Client: What is the target, and what design do we start from?

Consultant: The target is a DUF2290 domain-containing protein from Enterobacterales, possibly just one domain of it, and the binder is a 94-residue minibinder. All the structures and binding effects here are computed predictions, not laboratory measurements.

Target: MLTLREIHAEILDVTEKVISVGLSNKENYPNIERFGGGISQIGISGVSDLAIALKKVPYKDLYAALEHAKFYNFILADGGIIQMIYIFKNDAILKHKLAYFPSPDFESFQSESELYMDDCVYVEILDKRVIPVAVRFDYDCTPGTFEDLVHPKSHLTLGQYENCRIPVCSPITPSLFIEFILRSFYNTALLNFSDKINLKFKRFQETATALEKDRIHIRVR

Starting design: SRAKRVIKRFKKRNKDLAEQLGEVRKFKKTSDEYIDIMEEMEDINRELSEMEDEIDESDDVDEEDVDEFILRMARRQMRLLRRISEAERDADDD

Modelled complex:
């Protein structure tokens, strides 16, 4: 069973490795906050369910709000925002909120590659034909918040549609989340730096139901 | 070289950390914690410059040694970020 301390250490490890290969422009320290009732949170100071509250806001305004509030673990070289929030109750995972928000100006990075030609890091990360989308891996095992097939405990949402919930077999660790984002939208960087990033994966126990596994779903191995 | 580009980014990170430190209301530039953080930043910058010079001056710098050095610098900068972030939270609570 993965503990709060292990997840916090893994967020730090991933962040340090992303920094060491030059993939990150700005970072924040992941804080541990303790609340009553055995609730503990790994996250960013002063922020709670911001991404859910902003679902009706245009994407550019959402991104600008996140950047201004510094509500991120780190920002990738092309402006992509990474958020990793974990909530534990009595040493067991209760929730996570893992999000990737691409820069609304990603085409500027792709079209202005000549401005970045002397910066090899951007060449190694920019895949000019890739169109990234917002990605969220949400987990919530709070009684009354999940319903088989309709609202899986663990699910993936692509883009800004909050009703799109693709079942995921388990909660996602920080390293698995970052590998997914890099493989999906920064695969050139992943291939170039795989030995140096060298993410070591730990896995939560499976939480998906048999009915959820009978449809399109994400298996975590 | 890629290592030199990463070193340049680490120097920029130190500048960004120094700016963030300067915005923390409870820190006076004479406080022991402020001075200690600034001295660690200066040490990191010096070590970054020394590695940069070694890369420029030597044909046989071991790539694995450079990678280990860079990871150590990332860890030191994250520890500074922790200290600055804790000071920011303490100032906001007041």
């Amino acid at each position: 069973m993965l503990t709060l301390r292990e997840i916090h250490a893994e967020i730090l490890d991933v962040t340090e490795k992303v920094i060491s290969v030059g993939l990150s422009n700005k970072e924040n320290y992941p804080n541990i906050e303790r609340f009553g009732g055995g609730i503990s949170q790994i996250g960013i100071s002063g922020v709670s369910d911001l991404a859910i509250a902003l679902k009706k806001v245009p994407y550019k305004d959402l991104y600008a709000a996140l950047e201004h509030a510094k509500f991120y673990n780190f920002i990738l070289a092309d402006g992509g925002i990474i958020q990793m929030i974990y909530i534990f109750k009595n040493d067991a995972i209760l929730k996570h909120k893992l999000a990737y928000f691409p820069s609304p100006d990603f085409e500027s990075f792709q079209s202005e590659s000549e401005l970045y030609m002397d910066d090899c890091v951007y060449v190694e990360i920019l895949d000019k034909r890739v169109i990234p989308v917002a990605v969220r891996f949400d987990y919530d095992c709070t009684p009354g918040t999940f319903e088989d097939l309709v609202h899986p405990k663990s699910h993936l949402t692509l883009g800004q549609y909050e009703n799109c919930r693709i079942p995921v077999c388990s909660p996602i660790t920080p390293s698995l989340f970052i590998e997914f984002i890099l493989r999906s939208f920064y695969n050139t960087a992943l291939l170039n730096f795989s030995d140096k990033i060298n993410l070591k994966f730990k896995r939560f126990q499976e939480t998906a139901t048999a009915l959820e596994k009978d449809r399109i779903h994400i298996r975590v191995r | 070289s890629r290592a030199k580009r990463v070193i340049k980014r680490f120097k920029k990170r130190n500048k960004d950390l120094a700016e963030q430190l300067g915005e923390v209301r409870k820190f006076k530039k004479t406080s022991d914690e402020y001075i200690d953080i600034m001295e660690e930043m200066e040490d990191i910058n010096r070590e970054l410059s020394e590695m940069e010079d070694e890369i420029d001056e030597s044909d046989d710098v071991d790539e694995e040694d450079v990678d280990e050095f860079i990871l150590r610098m990332a860890r030191r900068q994250m520890r500074l970020l922790r200290r600055i972030s804790e000071a920011e939270r303490d100032a906001d609570d007041d």

Client: How does the binder sit?

Consultant: It uses helices 1 and 3. On helix 1, Phe10 and Arg13 rest against the target's Ile19, Arg13 forms a salt bridge with target Glu27, and Arg2 lies near target Phe193 and Lys196. On helix 3, Glu63 and Asp67 pair with that lysine. Binder residues Ile70 to Met78 follow the target helix carrying Glu16, Ile19 and Ser20, while Leu81 and Arg82 reach the target's Tyr29.

Client: What does the first round's binder mutation, Arg82Ile, do?

Consultant: Predicted affinity falls. Both side chains pack against the target's Tyr29, and contacts elsewhere are both gained and lost, so the cause is unclear. Arginine's long, charged side chain may suit the aromatic ring better than a short, branched one. The starting sequence remains the working design.

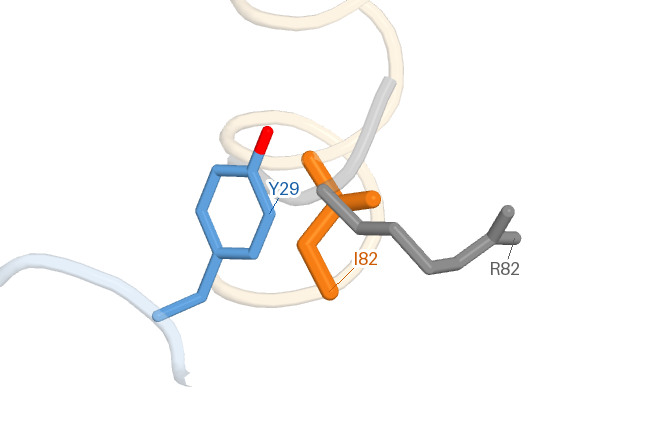
Arg82Ile beside Tyr29, with the old side chain in gray, the new one in orange and target residues in blue. Only one of the repeated predictions is pictured each time, with dashes for its possible hydrogen bonds; the discussion ignores those that don't recur across predictions.

Client: What about Ser85Gln, further along helix 3?

Consultant: It ranks higher. Serine only grazes the target's Tyr29. Glutamine packs against target Asn28 and hydrogen-bonds to both that residue and the Tyr29 backbone. Its extra length probably brings a polar group within reach of these partners, outweighing the loss of binder Arg9's hydrogen bond to target Asn25. Gln85 joins the working design.

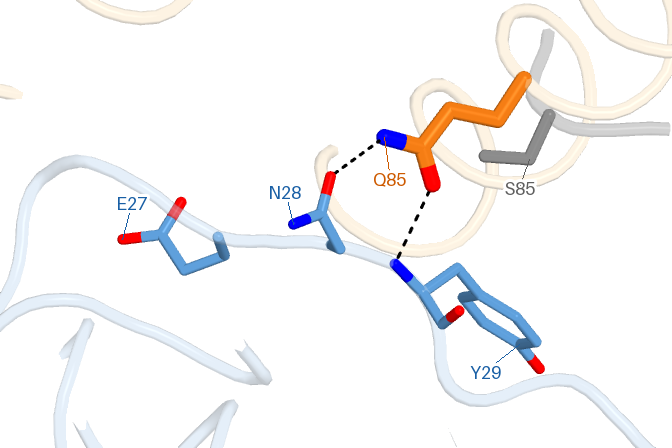
Ser85Gln with the target's Glu27, Asn28 and Tyr29.

Client: And Arg75Gln together with Leu81Glu?

Consultant: The pair ranks far worse and is dropped. In the working design, Arg75 forms a salt bridge with target Glu16, and Leu81 packs against target Glu27 and Asn28. The mutant cannot be placed reliably on the target, so its contacts are unknown. A new negative charge beside Glu27 could be repelled, but this round cannot separate the two mutations.

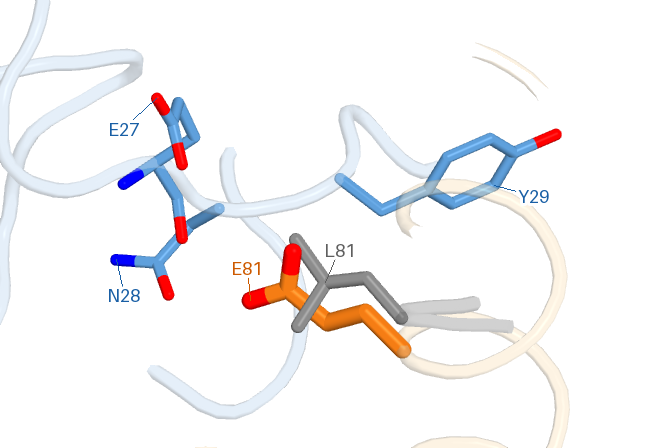
Leu81Glu near the target's Glu27, Asn28 and Tyr29.

Client: How does Arg13Met fare on helix 1?

Consultant: Predicted affinity is lower. Methionine keeps the packing against target Ile19 but cannot form arginine's salt bridge with Glu27. Binder Arg9 also loses contact with target Tyr122. Hydrophobic contact alone seems insufficient at position 13, so the arginine stays.

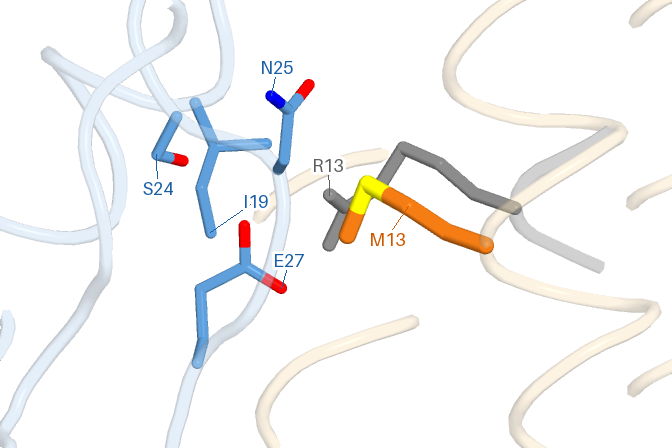
Arg13Met among the target's Ile19, Ser24, Asn25 and Glu27.

Client: What happens with Val6Leu and Phe10Leu?

Consultant: The rank is about the same. Val6 hardly reaches target Ser20, whereas Leu6 packs against Val21. Phe10 rests on target Ile19 and Ser20, whereas Leu10 only brushes Ile19. Binder Arg9 and Arg13 also gain hydrogen bonds around target Ser24 and Asn25, though Arg9 leaves Tyr122. Gains and losses may cancel, and neither mutation is kept.

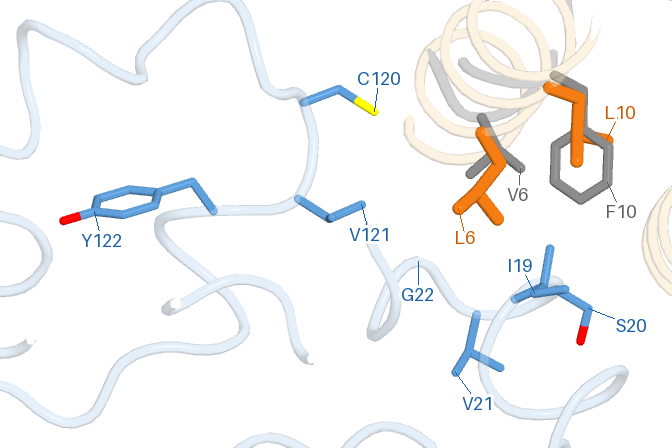
Val6Leu and Phe10Leu with target residues including Ile19, Ser20 and Val21.

Client: What about Arg13Gln with Ala74Val?

Consultant: That combination is inferior by the score and is set aside. Gln13 gives up the packing on target Ile19 and the salt bridge with Glu27, which it now scarcely meets. Val74 widens alanine's contact from target Ile19 to Glu16 and Ser20 as well, while binder Arg9 loses its contacts with target Asp119 and Tyr122. The result fits the earlier cost of replacing Arg13, but valine's own effect is unknown.

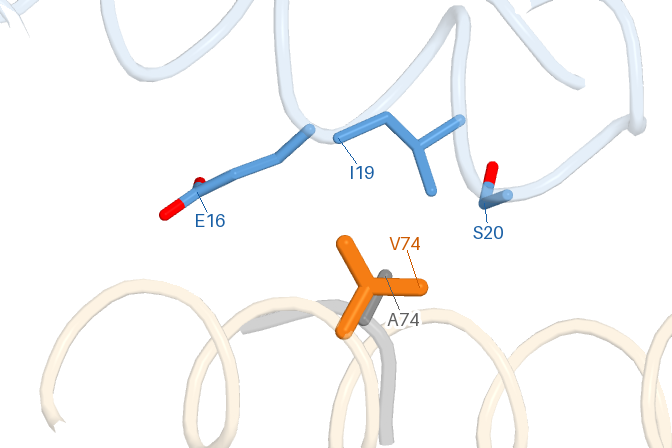
Ala74Val facing the target's Glu16, Ile19 and Ser20.

Client: And Leu81Tyr by itself?

Consultant: Predicted affinity falls sharply. Leucine fits against target Glu27 and Asn28, but with tyrosine there is no trustworthy arrangement of the complex. The ring may be too large for the space. Since both this and the variant containing Glu81 do so poorly, a moderate, nonpolar side chain seems to suit the spot. Leu81 stays.

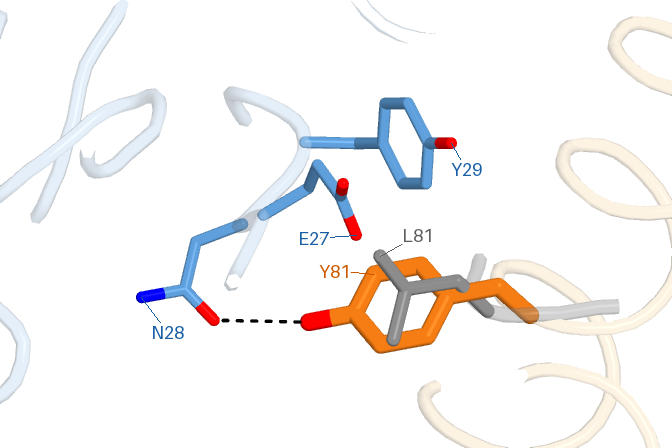
Leu81Tyr next to the target's Glu27, Asn28 and Tyr29.

Client: What comes of Arg9Trp with Gln85Ser?

Consultant: It ranks lower. Arg9 forms a salt bridge with target Asp119 and packs against Tyr122, whereas tryptophan rests on Asn25 instead. Returning to Ser85 removes the hydrogen bonds to target Asn28 and the Tyr29 backbone. We already know serine ranks below glutamine there, so the tryptophan need not be responsible. The working design is unchanged.

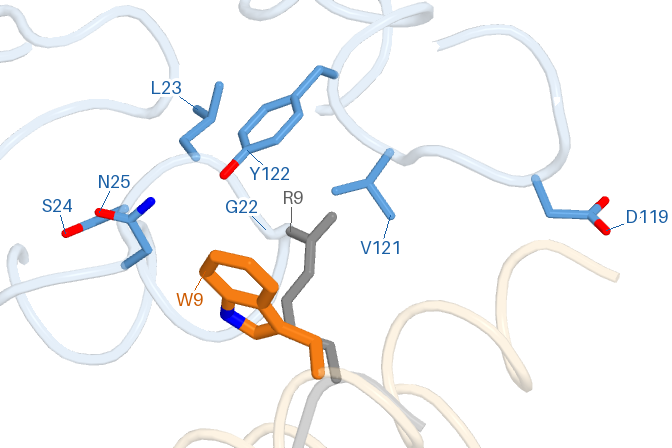
Arg9Trp with target residues including Asn25, Asp119 and Tyr122.

Client: How about Arg2Tyr with Ile70Asn?

Consultant: Predicted affinity rises, and both mutations enter the working design. Arg2 puts a positive charge close to the target's positive Lys196. Tyrosine removes it, packs against target Val121 and Phe193, and hydrogen-bonds to the Val21 backbone. Asn70 touches target Ser20, just as isoleucine does.

Elsewhere, binder Arg9 trades its salt bridge with target Asp119 for a hydrogen bond to Asn25, and binder Arg13 gains one to the target's Ser24 backbone. The tyrosine offers the more obvious chemical explanation, but neither mutation is tested alone.

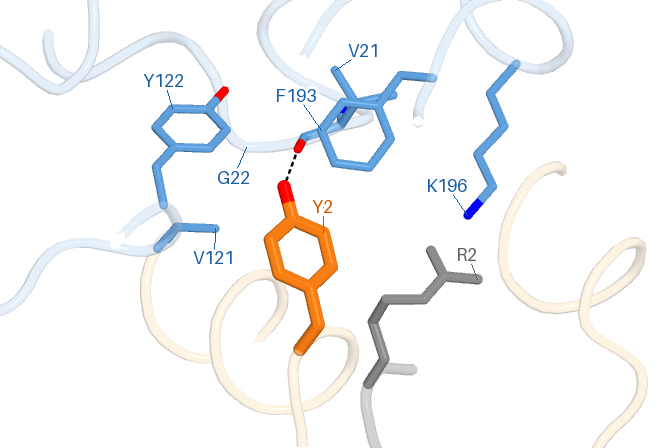
Arg2Tyr among target residues including Val21, Val121, Phe193 and Lys196.

Client: What does Glu63Asp do?

Consultant: Predicted affinity is essentially unchanged. Glu63 forms a salt bridge with target Lys196, while the shorter aspartate makes no lasting contact with the target. That bridge appears dispensable, perhaps because binder Asp67 also pairs with the lysine. The working design keeps Glu63.

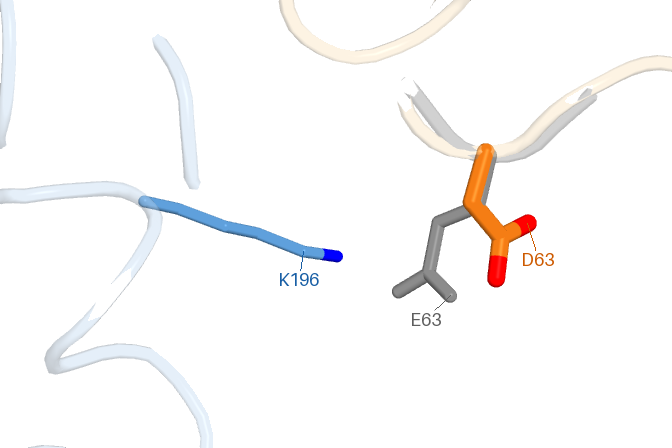
Glu63Asp and the target's Lys196.

Client: And Arg5Val with Arg13Pro?

Consultant: This pair is far inferior by the score and is discarded. Arg5 only skims target Cys120 and Val121, while Val5 packs against Asp119 and Val121. Pro13 loses arginine's packing on target Ile19, hydrogen bond to the Ser24 backbone and salt bridge with Glu27, leaving only faint contact with Asn25 and Glu27. Proline also lacks the backbone NH that helices use for hydrogen bonding, so it may distort helix 1. It is the likelier cause, though the two effects are not separated.

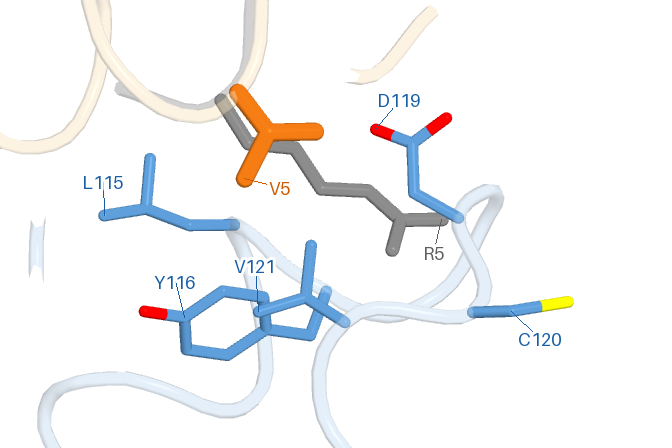
Arg5Val near target residues including Asp119, Cys120 and Val121.

Client: What about Arg75Met?

Consultant: It ranks level with the working design and is not adopted. Methionine loses the salt bridge with target Glu16 but still packs against that residue. A long side chain seems sufficient here, even without charge. This also points toward Glu81 as the trouble in the earlier Arg75Gln and Leu81Glu pair, although glutamine and methionine need not behave alike.

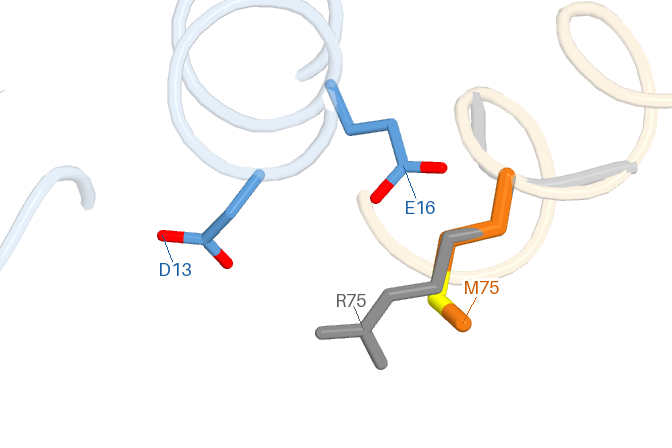
Arg75Met beside the target's Asp13 and Glu16.

Client: What happens with Met38Gly in helix 2?

Consultant: Predicted affinity barely moves. Neither residue has a sustained contact with the target, which probably explains it, and a new salt bridge between binder Arg5 and target Glu124 brings no evident benefit. Glycine generally weakens helices, so this is no assurance about the binder's stability. Met38 remains.

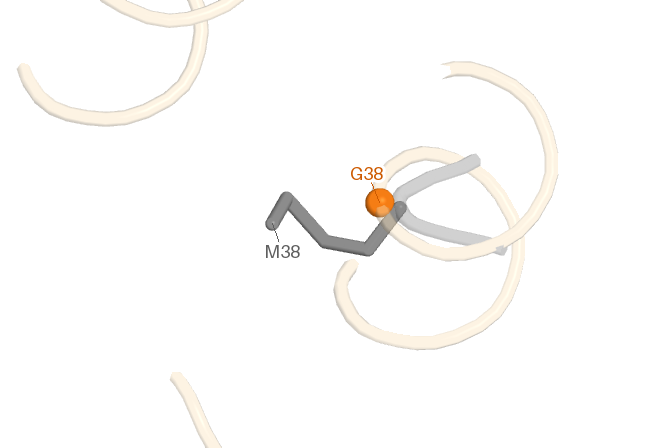
Met38Gly, with no target residue close enough to be drawn.

Client: And Phe10Tyr with Asp67His?

Consultant: The mutant ranks worse and is left behind. Tyr10 packs against target Ile19 as phenylalanine does. His67 still touches target Lys196 and hydrogen-bonds to its backbone, but aspartate's salt bridge is gone, and so is the one from binder Glu63. Leaving the lysine without either acidic partner is a plausible cause, though the added hydroxyl at position 10 could contribute.

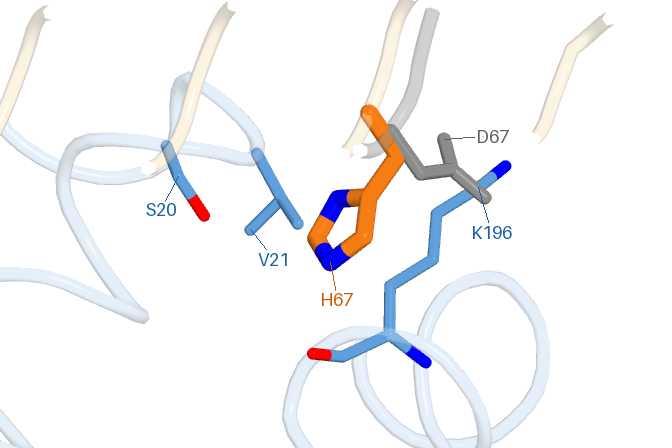
Asp67His with the target's Ser20, Val21 and Lys196.

Client: What about Arg13Gln with Ala74Tyr?

Consultant: Predicted affinity is much lower, and neither is kept. No dependable binding position emerges, so there are no new contacts to compare. In the working design, Arg13 engages target Ile19, Ser24 and Glu27, and Ala74 sits against target Glu16, Ile19 and Ser20. Tyrosine may be too bulky for that close approach between helices. Gln13 costs less when paired with Val74, which supports this reading, although that comparison involves an earlier working design.

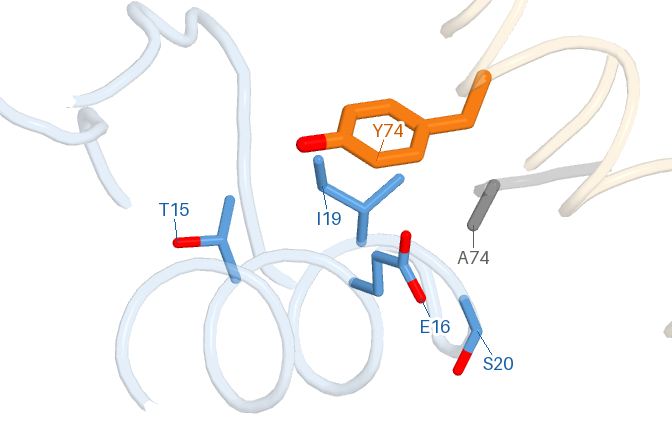
Ala74Tyr against the target's Thr15, Glu16, Ile19 and Ser20.

Client: Which design comes out best overall?

Consultant: The one carrying Arg2Tyr, Ile70Asn and Ser85Gln. It ranks far higher than the starting design, and its interface is predicted with confidence.

Final design: SYAKRVIKRFKKRNKDLAEQLGEVRKFKKTSDEYIDIMEEMEDINRELSEMEDEIDESDDVDEEDVDEFNLRMARRQMRLLRRIQEAERDADDD

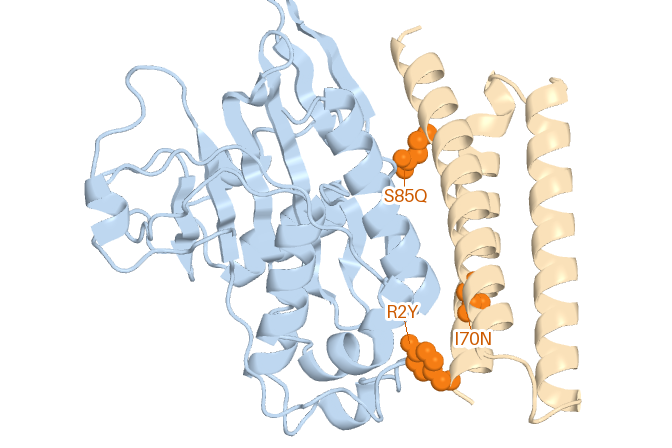
The final complex, with the target in pale blue, the binder in pale orange and the side chains that differ from the start as orange spheres.

Client: So what does this target want from a binder?

Consultant: The predictions favor close packing around the target's Glu16, Ile19 and Ser20, supplied by binder Phe10, Leu71, a small Ala74 and Met78. Beside this patch, they favor arginine at binder position 13, which combines packing with a salt bridge to target Glu27. Along the target's Glu27 to Tyr29 stretch, they prefer Leu81, Arg82 and a polar side chain long enough to form hydrogen bonds, as Gln85 is.

Around target Phe193 and Lys196, the preferred arrangement has an uncharged aromatic residue at binder position 2 and an acidic one at 67, though both lessons come from paired mutations. The salt bridges from binder positions 63 and 75 each appear optional.

The predictions argue against replacing Arg13, especially with proline, and against isoleucine at 82 or tyrosine at 81. With less certainty, they also disfavor a negative charge at 81, a bulky ring at 74, and leaving the target's Lys196 without an acidic partner.